The target was phosphoribosyl-AMP cyclohydrolase.

Target sequence: MKDWLDEIHWNSDGLVPAIAQDRKTGRVLMMAWMNREALSLTASENRAIYWSRSRGKLWRKGEESGHVQKLHELRLDCDADVIILMVEQIGGIACHTGRESCFYRVYEQSGWKTVDPVLKDPDAIYPAGH

Starting minibinder: QNYYTPEELKEIMRKVMEAFDWIISDLEKELAKASGSERREIEARLRRVRRNKEKNRRFYLELIREAEAAQ

All structures and effects described here were computed by prediction, not measured.

## Step 1: Positions 16, 45 and 59

The binder first received Val16Leu, Arg45His and Phe59Trp. In helix 1, Val16 rested against target Gly66. In helix 2, Arg45 formed a salt bridge with target Glu63 but lay near the target's positive Arg47 and Arg60, while Phe59 touched target Ala124.

The variant was a better predicted binder and became the template for further edits. Leu16 reached target His67 and Ile90 as well as Gly66, Trp59 covered target Lys120 and Ala124, and His45 touched target Glu63 and hydrogen-bonded to Glu64. The larger side chains at 16 and 59 probably filled the interface better, though no edit was tested alone.

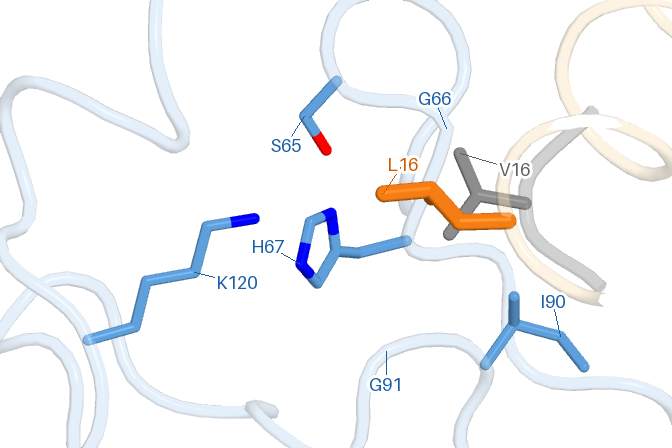
Val16Leu near target Gly66, His67 and Ile90, with the old side chain gray, the new one orange and target residues blue. In every panel, a dashed line is a polar contact in that particular model; some don't hold up in repeat predictions, and the text doesn't count them.

## Step 2: Positions 30 and 37

Glu30Ala in helix 1 and Ser37Gly in helix 2 replaced residues that had no stable contact with the target. Predicted binding was about the same, and the template was kept. The new residues also stayed out of the interface, which likely explains the tolerance.

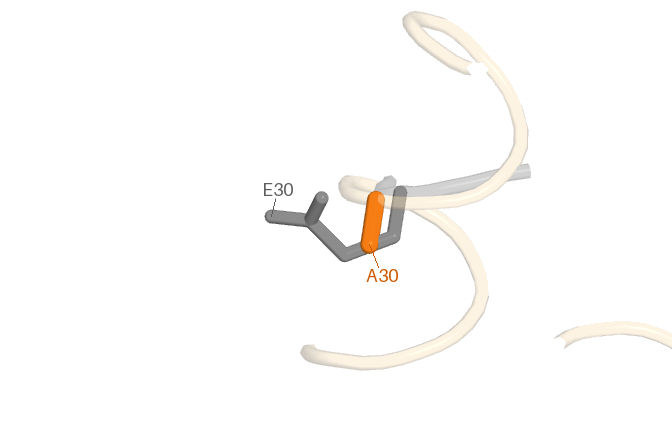
Glu30Ala, with no target residue near enough to be drawn.

## Step 3: Positions 3, 12 and 20

Tyr3Trp, Ile12Val and Phe20Gln came together. Tyr3, in the opening loop, touched target Pro117 and Leu119. In helix 1, Ile12 met target Gly91 and Phe20 lay over target Ser65 and Gly66.

This was a far poorer predicted binder, with no reliable placement on the target. Glycine leaves a loop's backbone accessible to a flat ring, so polar glutamine may have been a bad substitute for Phe20, although the other edits could have contributed.

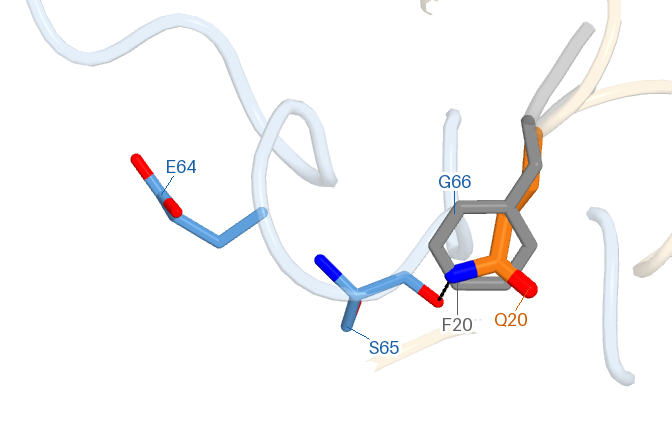
Phe20Gln beside target Glu64, Ser65 and Gly66.

## Step 4: Positions 20 and 45

Phe20Met replaced the ring over target Ser65 and Gly66, and His45Asp replaced the residue contacting target Glu63 and Glu64. A much poorer predicted binder resulted.

Met20 kept the ring's partners, but Asp45 made no lasting contact. The binder shifted, separating its Trp22 from target Arg47 and its Ile23 from target Glu63. Repulsion between aspartate and the two glutamates is a plausible cause.

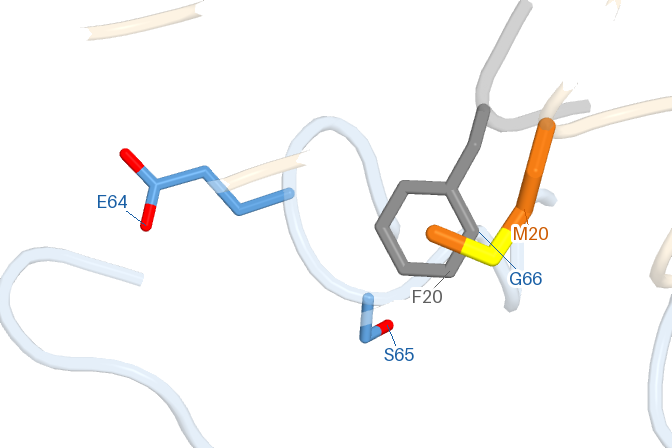
Phe20Met next to target Glu64, Ser65 and Gly66.

## Step 5: Positions 3 and 60

Tyr3Met and Tyr60Trp exchanged two tyrosines, the first lying against target Pro117 and Leu119, the second hydrogen-bonding from helix 2 to target Lys120. The pair made a far poorer predicted binder.

Met3 had no settled partner, Trp60 only grazed target Lys120, and binder Ile12 left target Gly91. Losing either the ring at 3 or the hydroxyl at 60 could have loosened this end of the interface.

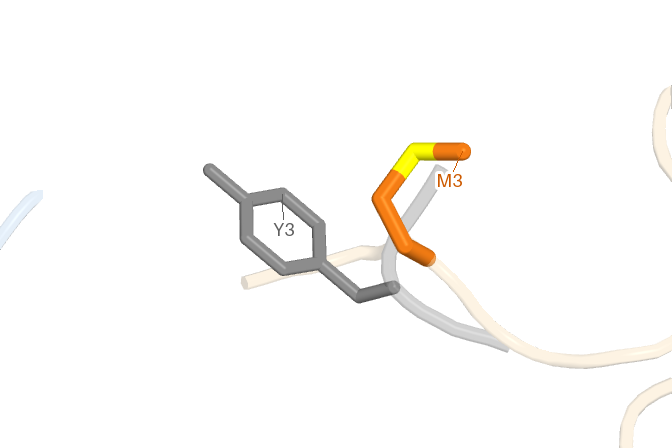
Tyr3Met, with the old binder overlaid on the new pose and no target residue close enough to draw.

## Step 6: Positions 16 and 23

Leu16Gly and Ile23Pro both fell in helix 1, where Leu16 contacted target Gly66, His67 and Ile90, and Ile23 contacted target Glu63 and Val68. The variant was a far poorer predicted binder and could not be placed with confidence. Glycine has no side chain to bury and proline interrupts helical hydrogen bonds, so both the contacts and the helix probably suffered.

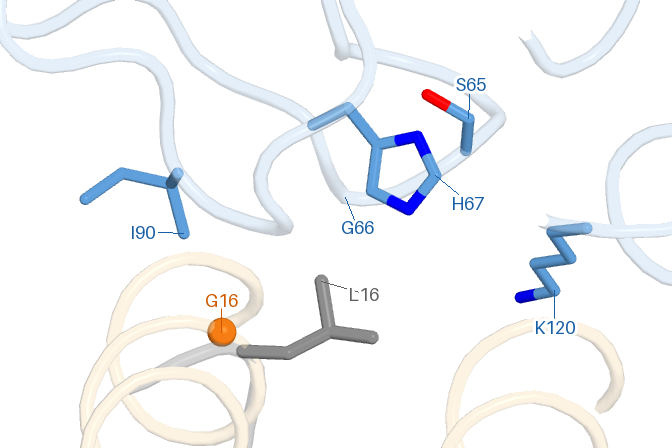
Leu16Gly facing target Gly66, His67 and Ile90.

## Step 7: Positions 20 and 22

Phe20Arg and Trp22His changed two aromatic residues of helix 1. Phe20 covered target Ser65 and Gly66, while Trp22 lay against target Arg47, Val68 and Lys70.

Predicted binding was far poorer, and no dependable pose emerged. A flexible, charged chain and a small polar ring presumably could not replace two broad nonpolar surfaces.

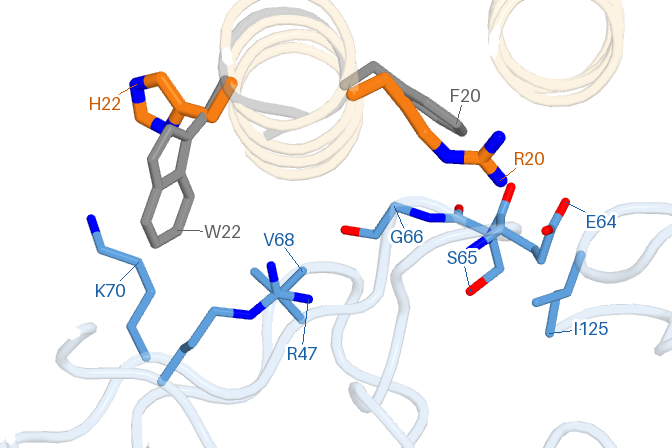
Phe20Arg and Trp22His overlaid on the earlier pose, near target Arg47, Ser65, Gly66, Val68 and Lys70.

## Step 8: Positions 23 and 55

Ile23Gly was paired with Lys55Arg. Ile23 touched target Glu63 and Val68, and Lys55, in helix 2, hydrogen-bonded to the backbone of target Asp123.

The result was a much poorer predicted binder whose position on the target was uncertain. Glycine likely left a gap and made helix 1 less stable, though the arginine may also have mattered.

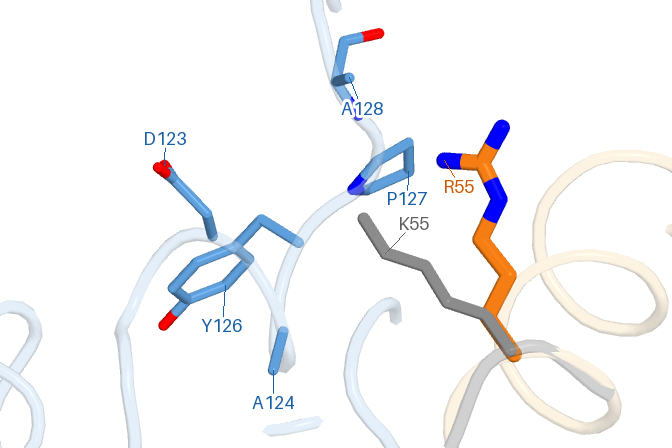
Lys55Arg near target Asp123, Ala124, Tyr126 and Pro127.

## Step 9: Positions 22 and 55

Lys55Arg was tried again, now with Trp22Phe. In the template, Lys55 bonded to the backbone of target Asp123, and Trp22 spanned target Arg47, Val68 and Lys70. These edits gave a poorer predicted binder.

Phe22 held no steady contact, and Arg55 merely brushed target Ala124 and Pro127. The smaller ring seemed to lack tryptophan's reach, and arginine's bulkier tip may have suited the backbone site less well than lysine's amine.

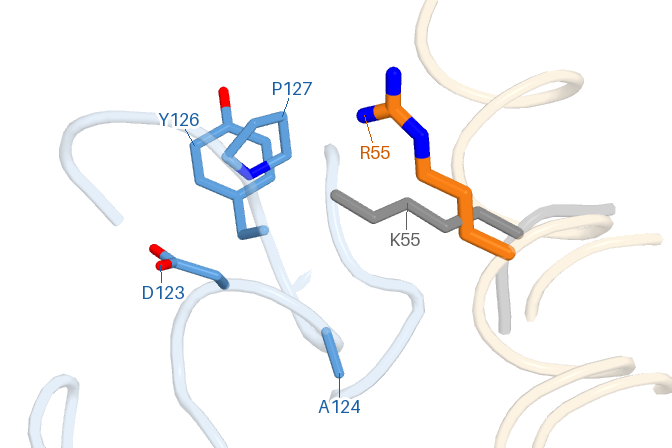
Lys55Arg alongside target Asp123, Ala124, Tyr126 and Pro127.

## Step 10: Positions 23 and 59

Ile23His altered the residue against target Glu63 and Val68, and Trp59Tyr the one against target Lys120 and Ala124. The design was a far poorer predicted binder, lacking a trustworthy pose. Histidine may have fitted badly where a branched aliphatic chain had been, and tyrosine offered less surface than tryptophan.

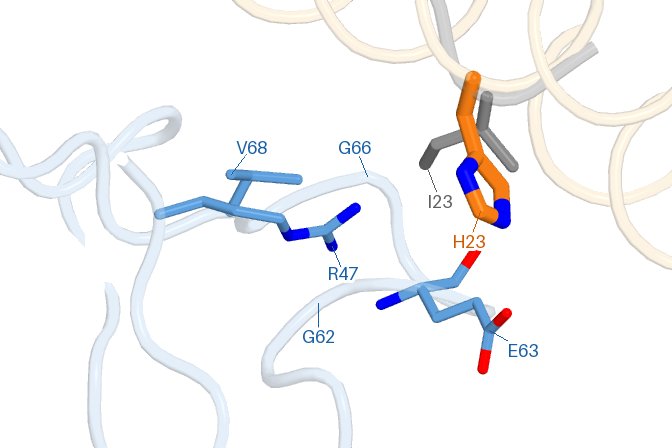
Ile23His among target Arg47, Glu63 and Val68.

## Step 11: Positions 16 and 22

This step combined Leu16Ile and Trp22His. Leu16 reached target Gly66, His67 and Ile90, and Trp22 met target Arg47, Val68 and Lys70. The variant was a poorer predicted binder than the template.

In a shifted pose, Ile16 kept only target Gly66 and His22 scarcely reached target Lys70. Contacts gained elsewhere, such as binder Ala19 with target Val68, apparently did not compensate. Isoleucine branches nearer the backbone than leucine, which may explain its shorter reach.

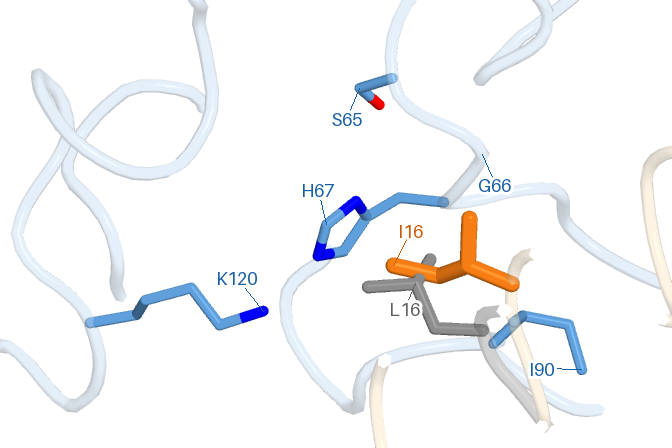
Leu16Ile near target Gly66, His67 and Ile90.

## Step 12: Positions 23, 52 and 56

Ile23Phe was joined by Asn52Ser and Asn56Gln in helix 2. Ile23 touched target Glu63 and Val68, Asn52 bonded to the backbone of target Glu64 and touched Pro127, and Asn56 bonded to target Lys120.

A far poorer predicted binder emerged, with no convincing placement. Hydrogen bonds depend on distance, so shortening one asparagine and lengthening the other may have broken them. Phenylalanine may also have crowded position 23.

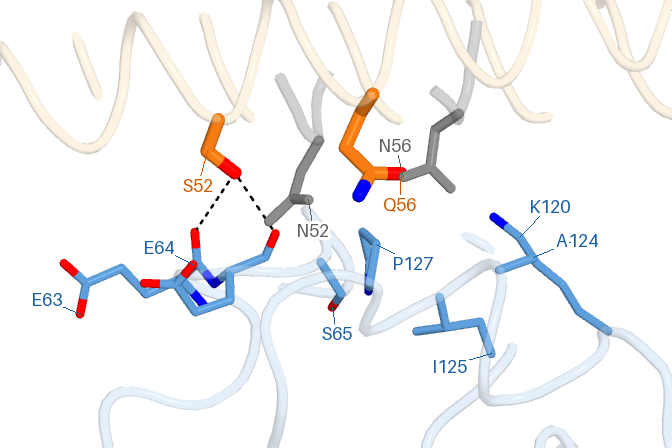
Asn56Gln and Asn52Ser with target Glu64, Lys120, Ile125 and Pro127.

## Step 13: Positions 45 and 60

His45Arg restored the starting residue where histidine contacted target Glu63 and Glu64. Tyr60Asp replaced a ring that leaned on target Lys120 and hydrogen-bonded to it. This was a better predicted binder, and both edits entered the template.

Arg45 formed a salt bridge with target Glu63, and Asp60 formed one with target Lys120. Helix 2 gained other contacts too, including a hydrogen bond from its Asn56 to the backbone of target Ile125. Complementary charges probably anchored the helix, which suggests that histidine had not been essential to the gain in step 1.

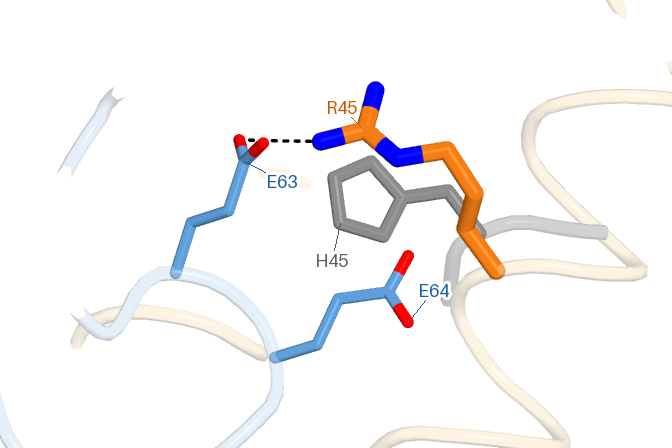
His45Arg beside target Glu63 and Glu64.

## Step 14: Positions 16, 23 and 48

The new template received Leu16Tyr, Ile23Tyr and Arg48Tyr. Leu16 sat against target Gly66, His67 and Ile90, Ile23 touched target Glu63, and Arg48 in helix 2 formed a salt bridge with target Glu64.

Predicted binding became far poorer, and the pose was unresolved. Two bulky rings may have overfilled the face of helix 1, while the third removed a favorable charge.

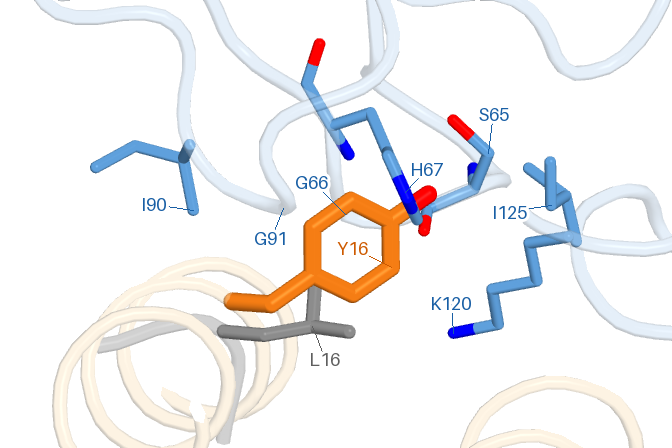
Leu16Tyr overlaid on the earlier pose, by target Gly66, His67 and Ile90.

## Step 15: Positions 16, 20 and 55

Leu16Phe, Phe20Tyr and Lys55Ile followed. Leu16 and Phe20 together covered target Ser65 to His67 and Ile90, while Lys55 bonded to the backbone of target Asp123 and Tyr126. The combination was a much poorer predicted binder.

Yet Phe16 added contact with target Gly91, and Tyr20 hydrogen-bonded to the backbone of target Ser65 and Gly66. Ile55 touched target Pro127 but could not make lysine's hydrogen bonds, and binder Ile12 and Val49 lost contacts. Those losses may have outweighed the gains, though the contacts alone do not explain so large a drop.

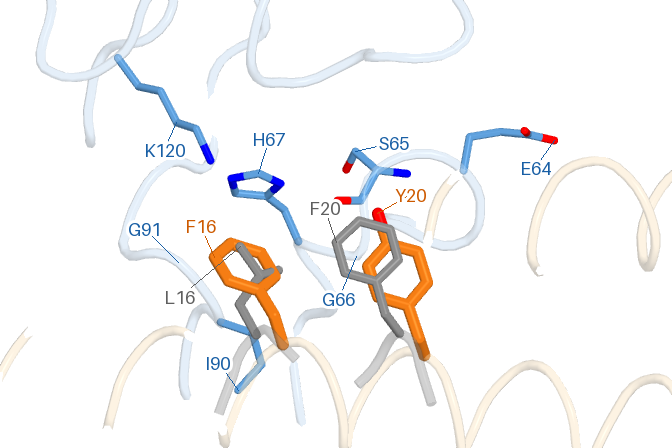
Leu16Phe and Phe20Tyr with target Ser65, Gly66, His67, Ile90 and Gly91.

## Step 16: Positions 6, 19 and 60

Pro6Ala and Ala19Ser in helix 1 came with Asp60Tyr. Pro6 had no regular partner, Ala19 lightly touched target Gly66, Val68 and Ile90, and Asp60 paired with target Lys120. The edits produced a poorer predicted binder.

Ala6 stayed clear, while Ser19 bonded to the backbone of target Gly66 and touched Ile90. Tyr60 traded the salt bridge for a hydrogen bond and packing. Consistent with step 13, the charge at 60 may have mattered, but its effect was not isolated.

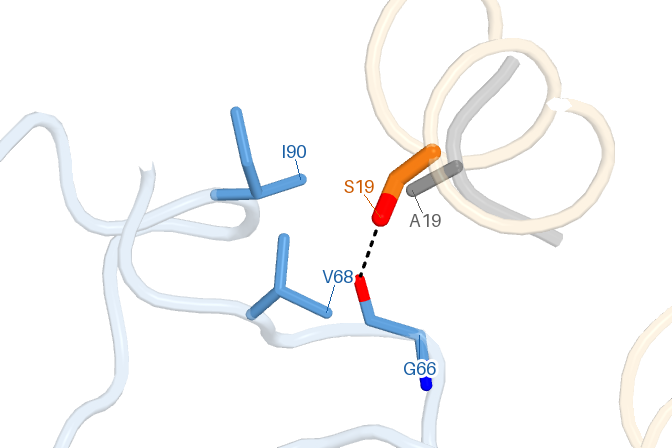
Ala19Ser near target Gly66, Val68 and Ile90.

## Step 17: Positions 19, 55 and 60

Ala19Tyr, Lys55Arg and Asp60Tyr were made together. Ala19 skimmed target Gly66, Val68 and Ile90, Lys55 bonded to the backbone of target Asp123 and Tyr126, and Asp60 bridged to target Lys120.

The variant, a far poorer predicted binder, had no well-defined pose. Tyrosine may have been too large for position 19, and both other edits had already appeared in poorer variants.

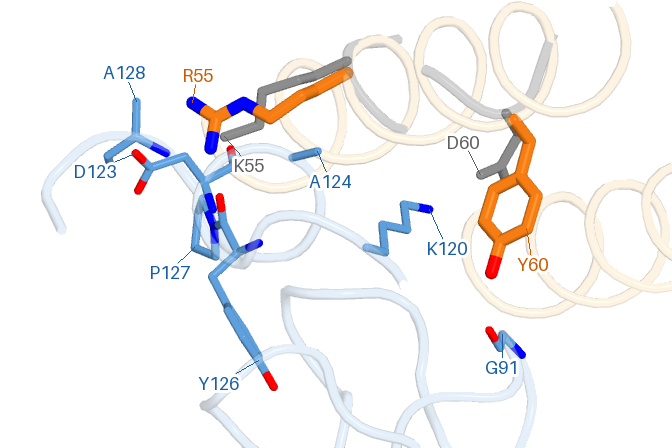
Lys55Arg and Asp60Tyr overlaid on the earlier pose, near target Lys120, Asp123 and Tyr126.

## Step 18: Positions 1 and 63

Gln1Ser at the binder's N-terminus and Leu63Ala in helix 2 changed residues without persistent target contacts. The design was a better predicted binder and became the template.

Neither new residue engaged the target, and binder Trp59 lost a contact with target Asp121. The contacts therefore do not account for the improvement.

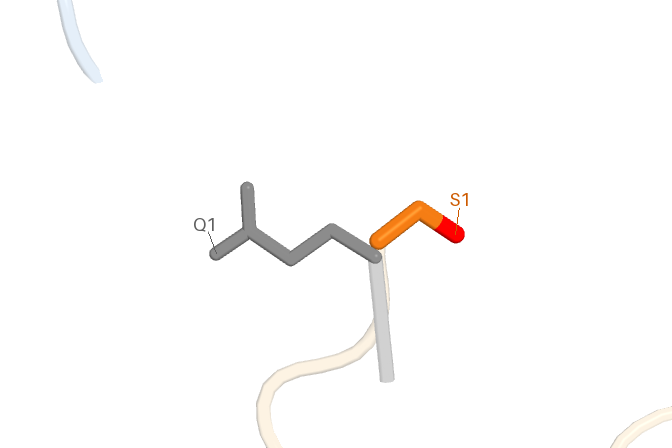
Gln1Ser, with no target residue within drawing range.

## Step 19: Positions 15 and 48

Lys15Met and Arg48Trp replaced two positive residues. Lys15, in helix 1, formed a salt bridge with target Glu88 while lying near the like-charged target Lys24, and Arg48 paired with target Glu64. This gave a far poorer predicted binder.

Met15 rested on target Glu88 and Ile90, whereas Trp48 found no stable partner. Giving up the salt bridges probably cost more than the new packing and reduced repulsion returned.

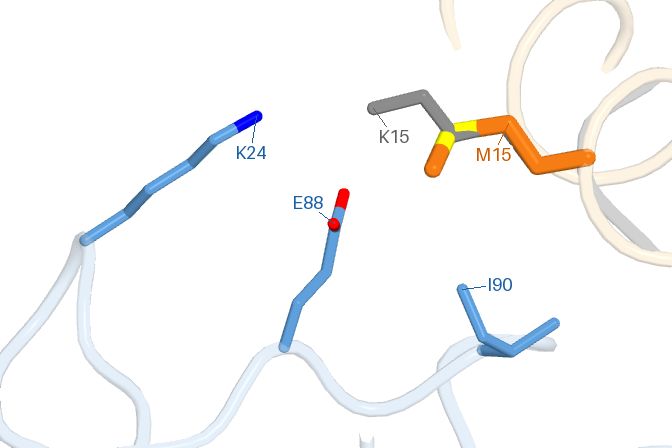
Lys15Met among target Lys24, Glu88 and Ile90.

## The resulting design

The best design was the template from step 18, a far better predicted binder than the start, with a confidently modelled interface. It carried Gln1Ser, Val16Leu, Phe59Trp, Tyr60Asp and Leu63Ala, and position 45 had returned to arginine.

Final sequence: SNYYTPEELKEIMRKLMEAFDWIISDLEKELAKASGSERREIEARLRRVRRNKEKNRRWDLEAIREAEAAQ

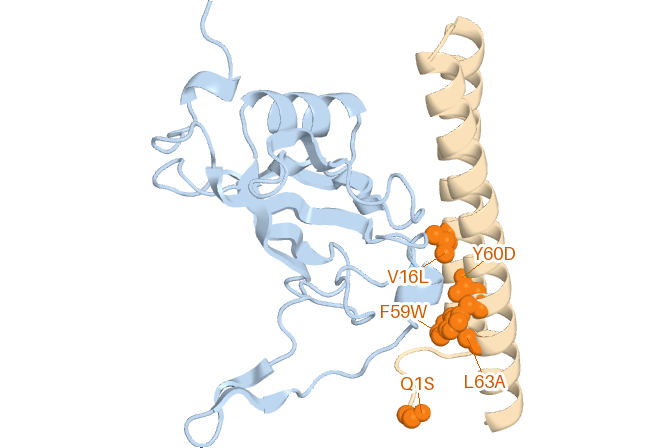
The final complex, with the target pale blue, the binder pale orange and side chains that differ from the start as orange spheres.

Because edits came in groups, the preferences of single positions remain inferences. On binder helix 1, the predictions favored nonpolar side chains of particular shapes: leucine at 16 against target Gly66, His67 and Ile90, phenylalanine at 20 over target Ser65 and Gly66, tryptophan at 22 against target Arg47 and Val68, and isoleucine at 23 beside target Glu63.

Around these they favored complementary charges, with binder Lys15, Arg45, Arg48 and Asp60 facing target Glu88, Glu63, Glu64 and Lys120, respectively. On helix 2, they favored Asn52, Lys55 and Asn56 for hydrogen bonds to the target's backbone, and the broad ring of Trp59 over target Lys120 and Ala124.

The predictions argued against glycine or proline in the contact face of helix 1, smaller rings at 22, bulky rings at 16, 19 or 23, a negative charge at 45, and trading salt bridges or backbone hydrogen bonds for extra nonpolar contact.